Client: What surface of the target does this nanobody cover?

Consultant: A mostly helical patch on a DNA alkylation repair enzyme from Listeriaceae, mixing hydrophobic and charged side chains. All structures and binding effects here come from computational prediction, not from laboratory measurement.

Client: The target sequence is: MKDIQALFRANRSLEEAGPMEAYMKNQFTFLGIKAGKRKKLLAEFIKENGAPTDLLDYVIVLFKEEEREFQHVAIDLLSRYGKEQPREAIQVYEKLIVTKSWWDTVDGLAGTIISNHFKLYPDLIPTYNEAWINGENIWLARTAILFQLKYKEQTDTELLFSNCEKWLGSKEFFIQKAIGWALRQYAKVDSDAVHVFVNTHPLAPLSRREALKHIGDT

The starting nanobody, numbered sequentially along its chain, is: EVQLVESGGGLVQPGGSLRLSCAASRFIFQIADMYWVRQAPGKGLEWVSEISWLDDIAKYPDSVKGRFTISRDNAKNTLYLQMNSLRPEDTAVYYCAADVGRLADPPGGGRIYRGQGTLVTVSS

The two are predicted to dock like this:
Amino acid sequence: MKDIQALFRANRSLEEAGPMEAYMKNQFTFLGIKAGKRKKLLAEFIKENGAPTDLLDYVIVLFKEEEREFQHVAIDLLSRYGKEQPREAIQVYEKLIVTKSWWDTVDGLAGTIISNHFKLYPDLIPTYNEAWINGENIWLARTAILFQLKYKEQTDTELLFSNCEKWLGSKEFFIQKAIGWALRQYAKVDSDAVHVFVNTHPLAPLSRREALKHIGDT
Amino acid sequence: EVQLVESGGGLVQPGGSLRLSCAASRFIFQIADMYWVRQAPGKGLEWVSEISWLDDIAKYPDSVKGRFTISRDNAKNTLYLQMNSLRPEDTAVYYCAADVGRLADPPGGGRIYRGQGTLVTVSS
């Protein structure tokens, strides 16, 4: 079987890798394959080789690879084929959230993969949300705050606000930004509820500014 | 519901070797950090080895370093401990243990599970 790692490494660009690495604060090595080309190469690979038969095993291998594009490919695969995975796949997703963590992987996992998995298996939410929001890992907490971003009217508002409340005291940029982002998105559904929340709770300035960005301060 | 079943223990003379196995089921083995711990007669649990799921880096306390080797076979969901140059002080019940992440442990409270153990006796 041909492997996707060989295809991607054959397409490396040292010229493009430097700027991509700098954008991520030099935390990760890159091949130099931007998102558009990455998706094109993945589509070509799938056309020639078919969809992966053991998706979770494949994704686990990709997360072990040094070059960052492989973690992005893993998330692309999960986004495309993750709805076919069993409820136990949540164990893999949780591990990936805390593996080589930065916003580029965590936001894809939270906003798409976890979001979709919880729609398929909503009885998982109480157990995993409680563990994540009450734990010490900011990326799991950020995931708990963000997984309802696309739920619109189906948002569990009580859970969303409770999760935000739990972390209002955090000085972590990525937590303050997640709270602001989640509330901004929910304000599109119920702006009055968001106004009440921000005016009755001690949000960090960043969180408050982001939450009210499109509905105004009152 | 995590299952860990150890085997391969027995009686061996000082300087001898044994290989322990741990068959794992009911969790996703390839993303678990795995451990060997032991309990000598009348003593508490002692960490013996660990192996990371991410990079397969193995770690050992000084008491066994150089003599014991932890390894895993993800295709067979099996953890191994190769024990060489065995000494009488290595006599213990050896337990396989797994850290299976944040999934709650309904009966035990912790997220680390262990099996029932296999006895290793090192005696002349």

What does I28H+W53I do?

Consultant: It is predicted to diminish binding. In the starting design, Ile28 in CDR1 rests on target Val92, while Trp53 in CDR2 lies against target Ile60, Lys64, Lys95 and Thr99, with a backbone hydrogen bond to Lys64. The variant has no reliable pose. Isoleucine probably covers less than the broad indole ring, but either edit could be responsible.

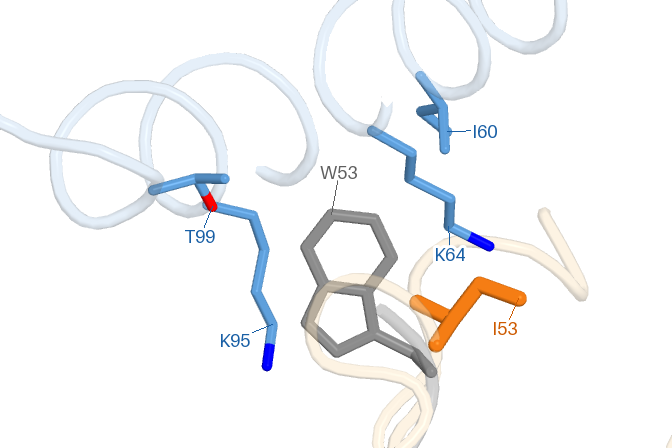
W53I beside target Ile60, Lys64, Lys95 and Thr99, with the old side chain gray, the new one orange and target residues blue. These views use one predicted model apiece and draw its polar contacts as dashes; some don't hold up in repeat predictions, and the text doesn't count them.

Client: And W53D alone?

Consultant: Predicted binding diminishes, and the binder's placement becomes uncertain. Aspartate might seem a match for the target's lysines, but their long hydrocarbon stems apparently suit an aromatic face better.

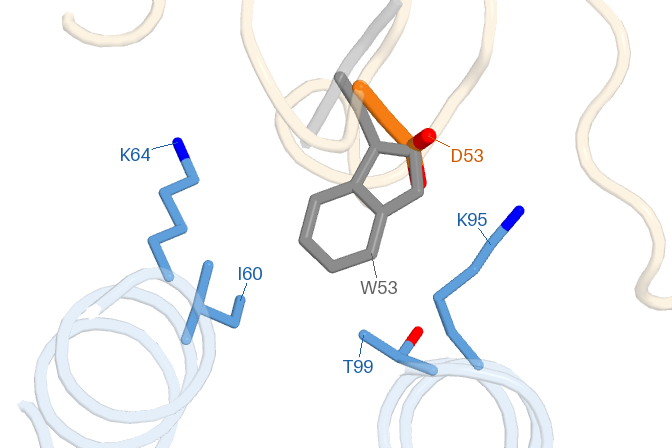
W53D laid onto the earlier pose, near target Ile60, Lys64, Lys95 and Thr99.

Client: What about F27S+L54D?

Consultant: That pair is predicted to diminish binding. Binder Phe27 has no steady partner, whereas Leu54 sits against target Lys64 and Thr99. Losing that nonpolar packing is a plausible cause, though no trustworthy pose emerges and the edits aren't separated.

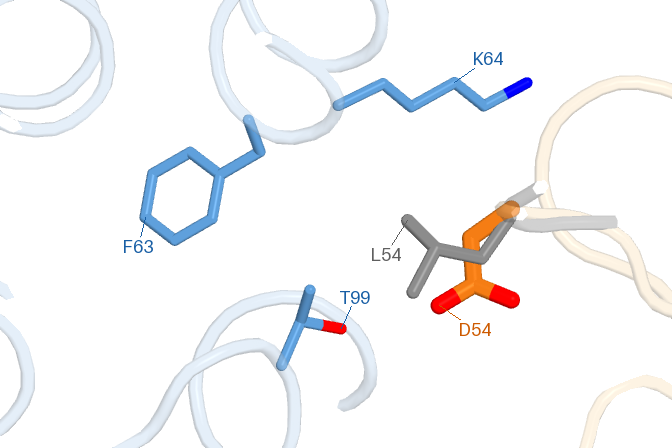
L54D with target Phe63, Lys64 and Thr99.

Client: How does F27Q+I31V fare in CDR1?

Consultant: Binding is expected to diminish. Binder Ile31 nestles among target Ile60, Gln91, Val92 and Lys95, with a backbone hydrogen bond to Lys95. The shorter valine may underfill that space, but the variant can't be placed with confidence, and F27Q may contribute.

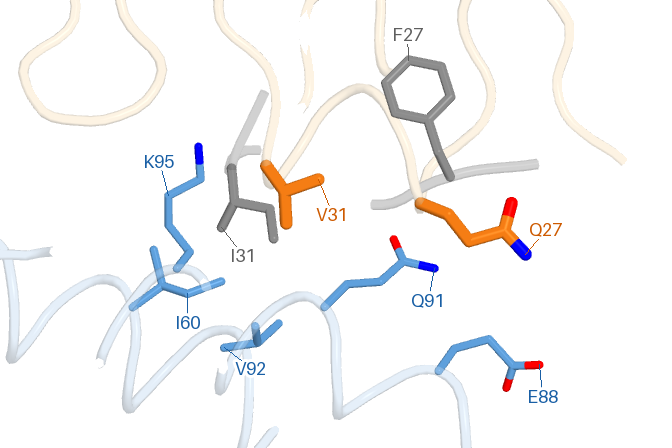
F27Q+I31V laid onto the earlier pose, near target Ile60, Gln91, Val92 and Lys95.

Client: And I28D?

Consultant: It is predicted to diminish binding, leaving no dependable pose. A carboxylate is costly to strip of water, so it probably makes a poor replacement for isoleucine against target Val92.

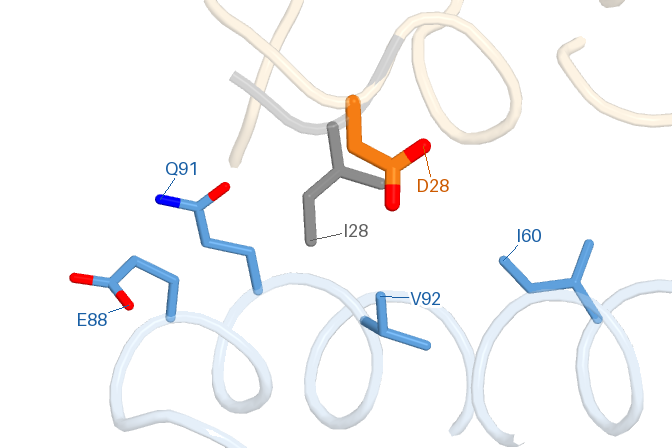
I28D with target Ile60, Glu88, Gln91 and Val92.

Client: What happens with Q30Y+W53A?

Consultant: Diminished binding is the prediction. Binder Gln30 in CDR1 hydrogen-bonds to target Asp57 and leans on Ile60. This variant removes both that amide and the Trp53 ring; either loss could matter, and its new contacts are unresolved.

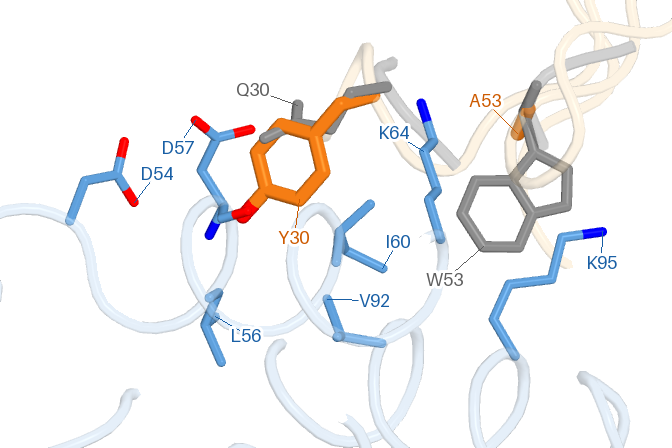
Q30Y+W53A with target Asp57, Ile60, Lys64 and Lys95.

Client: What about P107R, in CDR3?

Consultant: This edit is predicted to boost binding, so the variant replaces the starting design as the current lead. Neither proline nor arginine holds a steady target contact, and binder Ile31 loses its packing with target Gln91. The contacts don't explain the gain.

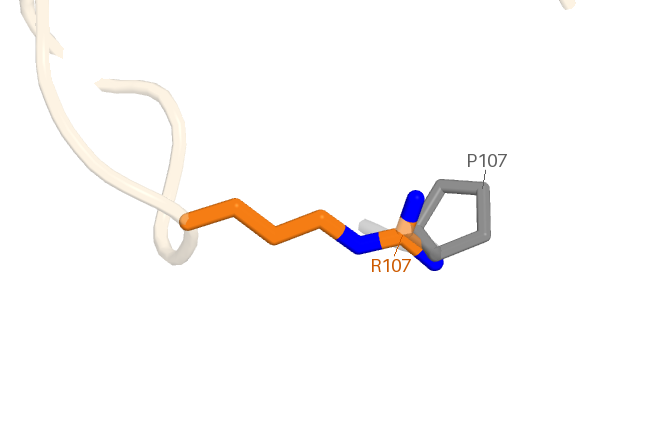
P107R, with the old binder laid onto the new pose and no target residue close enough to draw.

Client: And I31L on that background?

Consultant: Modelled binding diminishes. Leucine keeps the packing with target Ile60, Val92 and Lys95 and the backbone bond to Lys95, but binder Ile28 comes off target Val92. Different branching may be enough to nudge the loop.

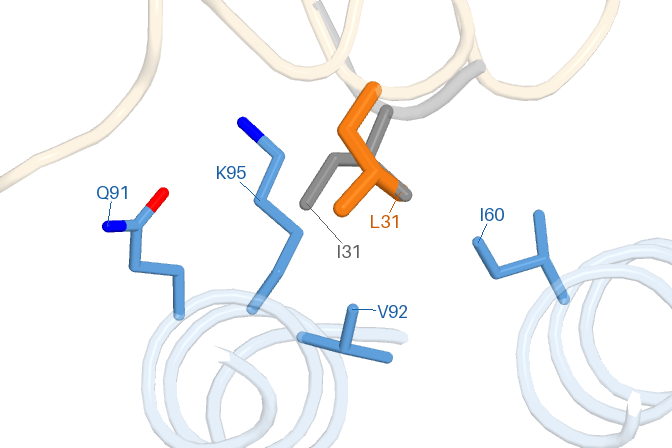
I31L with target Ile60, Gln91, Val92 and Lys95.

Client: How about I28V+I31F?

Consultant: It is predicted to diminish binding sharply, with no credible pose. Phenylalanine may crowd the space between target Ile60, Val92 and Lys95, while valine may fall short of target Val92. Their shares are unknown.

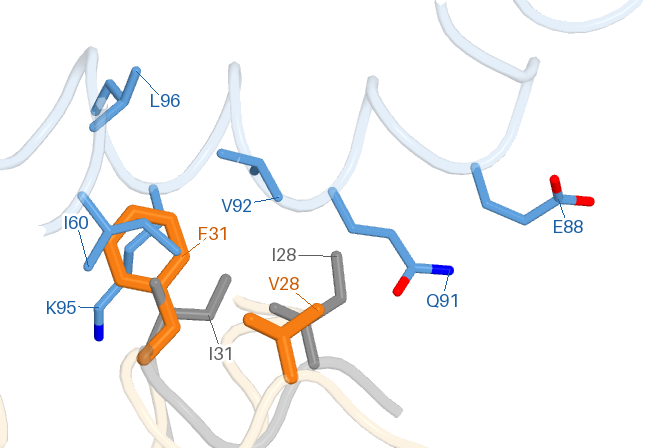
I28V+I31F with target Ile60, Gln91, Val92, Lys95 and Leu96.

Client: What does R102T+P106Y do in CDR3?

Consultant: It is predicted to boost binding, and both edits join the current lead. Binder Arg102 only grazes target Gln91 and Glu94 beforehand. Thr102 hydrogen-bonds to Glu94 through both backbone and side chain, and fits against target Thr127, Tyr128 and Ala131. Binder Tyr106 just brushes Thr127.

The pose shifts: binder Ile28 and Ile31 gain packing with target Gln91, and Ile28 adds a backbone bond to it. Backbone bonds from binder Trp53 to target Lys64 and binder Leu103 to target Glu94 disappear, as does binder Ala104's contact with target Tyr128. Threonine's compact pairing of hydroxyl and methyl seems suited to this partly polar site, though the gain belongs to the pair.

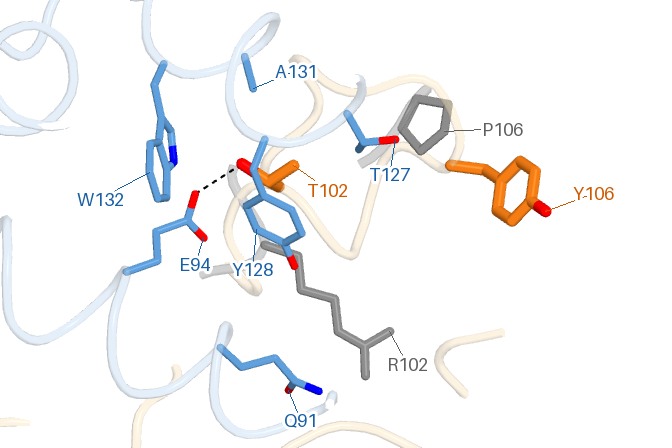
R102T+P106Y with target Glu94, Thr127, Tyr128 and Ala131.

Client: And D55T+D105G?

Consultant: A boost in binding is predicted, and both are carried forward. Neither binder position, 55 in CDR2 or 105 in CDR3, steadily touches the target before or after, and binder Ile31 loses its backbone bond to target Lys95. Removing negative charge might help, but the contacts offer no explanation.

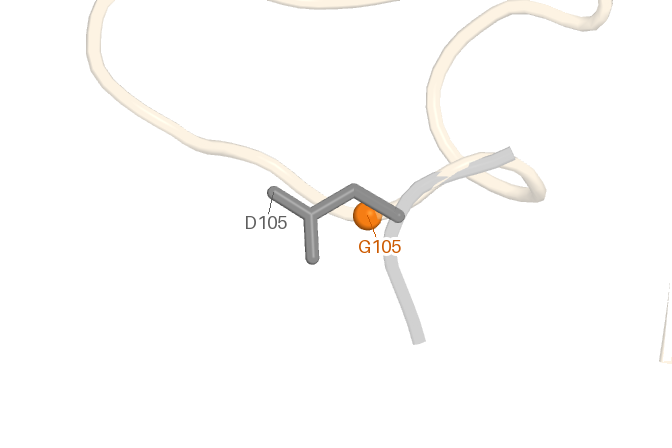
D105G, with no target residue close enough to draw.

Client: What comes of F27Y+I31H?

Consultant: Binding is predicted to diminish greatly. Binder Ile31's packing with target Ile60, Gln91, Val92 and Lys95 shrinks to His31 skimming Gln91, and Tyr27 lacks Phe27's faint touch there. In the shifted pose, binder Ile28 lets go of Gln91, and binder Gln30 loses its bond to target Asp57. Target Lys95 gains a salt bridge with binder Asp33 and packing from Leu54, evidently too little compensation. Polar histidine probably suits this niche poorly, although F27Y may share the blame.

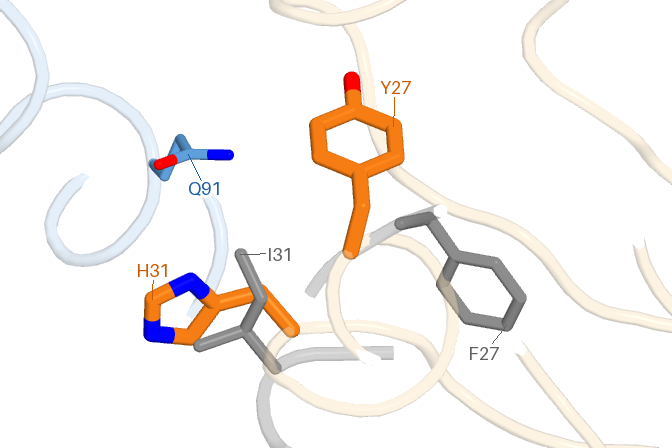
F27Y+I31H near target Gln91, with the old binder laid onto the new pose.

Client: And Y106F?

Consultant: Predicted binding is essentially unchanged, so the current lead keeps tyrosine. Binder Tyr106 by now rests on target Ala131, while phenylalanine makes no lasting contact. Both the hydroxyl and that packing appear dispensable.

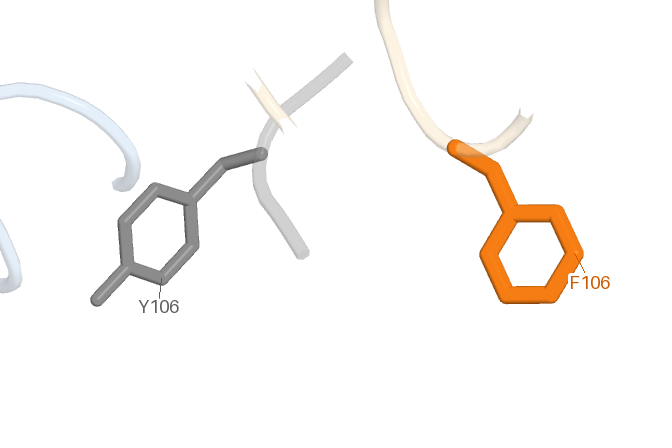
Y106F, with the old binder laid onto the new pose and no target residue within drawing range.

Client: What about G101E+T102L?

Consultant: This variant is predicted to diminish binding severely. Binder Leu102 hardly reaches target Glu94, losing threonine's hydrogen bonds and its fit against target Thr127, Tyr128 and Ala131. Binder position 101 trades a glancing contact with Glu94 for one with target Lys95. The pose moves: binder Ala104 engages Glu94 and Tyr128, and Trp53 regains its backbone bond, but binder Ile28, Ile31 and Leu103 each lose an interaction with target Gln91. Leucine's bulk and missing hydroxyl are likely factors, though G101E could also hurt.

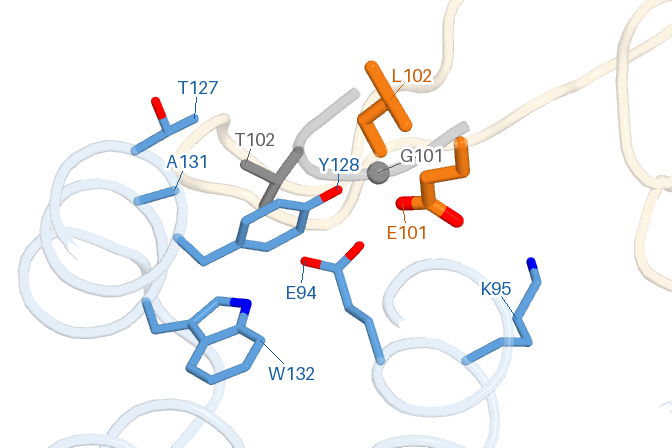
G101E+T102L with target Glu94, Lys95, Thr127, Tyr128 and Ala131.

Client: And T102Y by itself?

Consultant: Computed binding diminishes steeply. Tyrosine lies against target Glu94 without threonine's hydrogen bonds or its packing with Thr127, Tyr128 and Ala131. As the pose shifts, binder Ile31 and Trp53 recover their backbone bonds, while Ile28 loses its bond to target Gln91. This single edit suggests that a hydroxyl needs a compact side chain to be useful here.

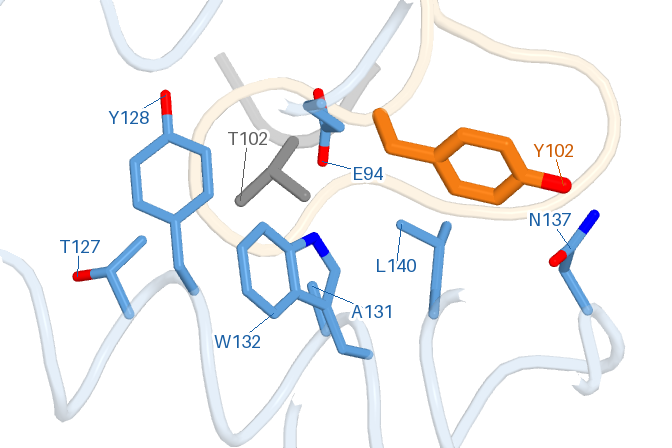
T102Y with target Glu94, Thr127, Tyr128, Ala131 and Trp132.

Client: Which design comes out best overall?

Consultant: The one carrying D55T+R102T+D105G+P106Y+P107R. It is predicted to bind far better than the start, with a confidently modelled interface.

Its sequence is: EVQLVESGGGLVQPGGSLRLSCAASRFIFQIADMYWVRQAPGKGLEWVSEISWLTDIAKYPDSVKGRFTISRDNAKNTLYLQMNSLRPEDTAVYYCAADVGTLAGYRGGGRIYRGQGTLVTVSS

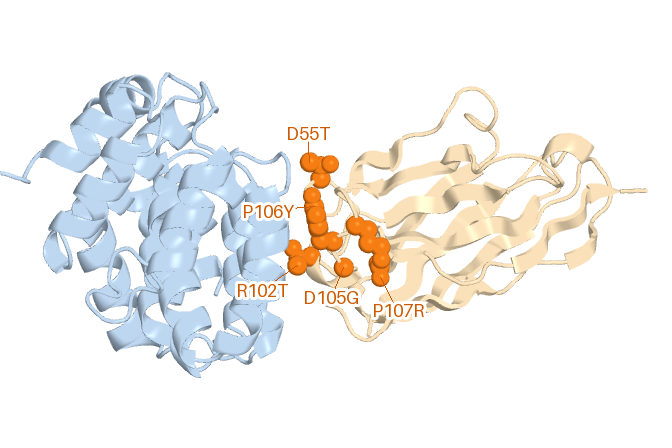
The final complex, with the target pale blue, the binder pale orange and side chains that differ from the start as orange spheres.

Client: So what does this target want from a binder?

Consultant: The predictions favor a small hydrogen-bonding residue at binder position 102, with threonine engaging target Glu94 beside Thr127, Tyr128 and Ala131. In CDR1, they favor Ile31 against target Ile60, Gln91, Val92 and Lys95, and nonpolar Ile28 beside Gln91. In CDR2, they favor the broad ring of Trp53 across target Lys64, Lys95 and Thr99. Binder Gln30's amide bond to target Asp57 and binder Leu54's nonpolar packing look worth keeping, though neither is edited alone.

They disfavor aspartate at binder positions 28, 53 and probably 54, reshaping Ile31 even to leucine, and bulky side chains at 102.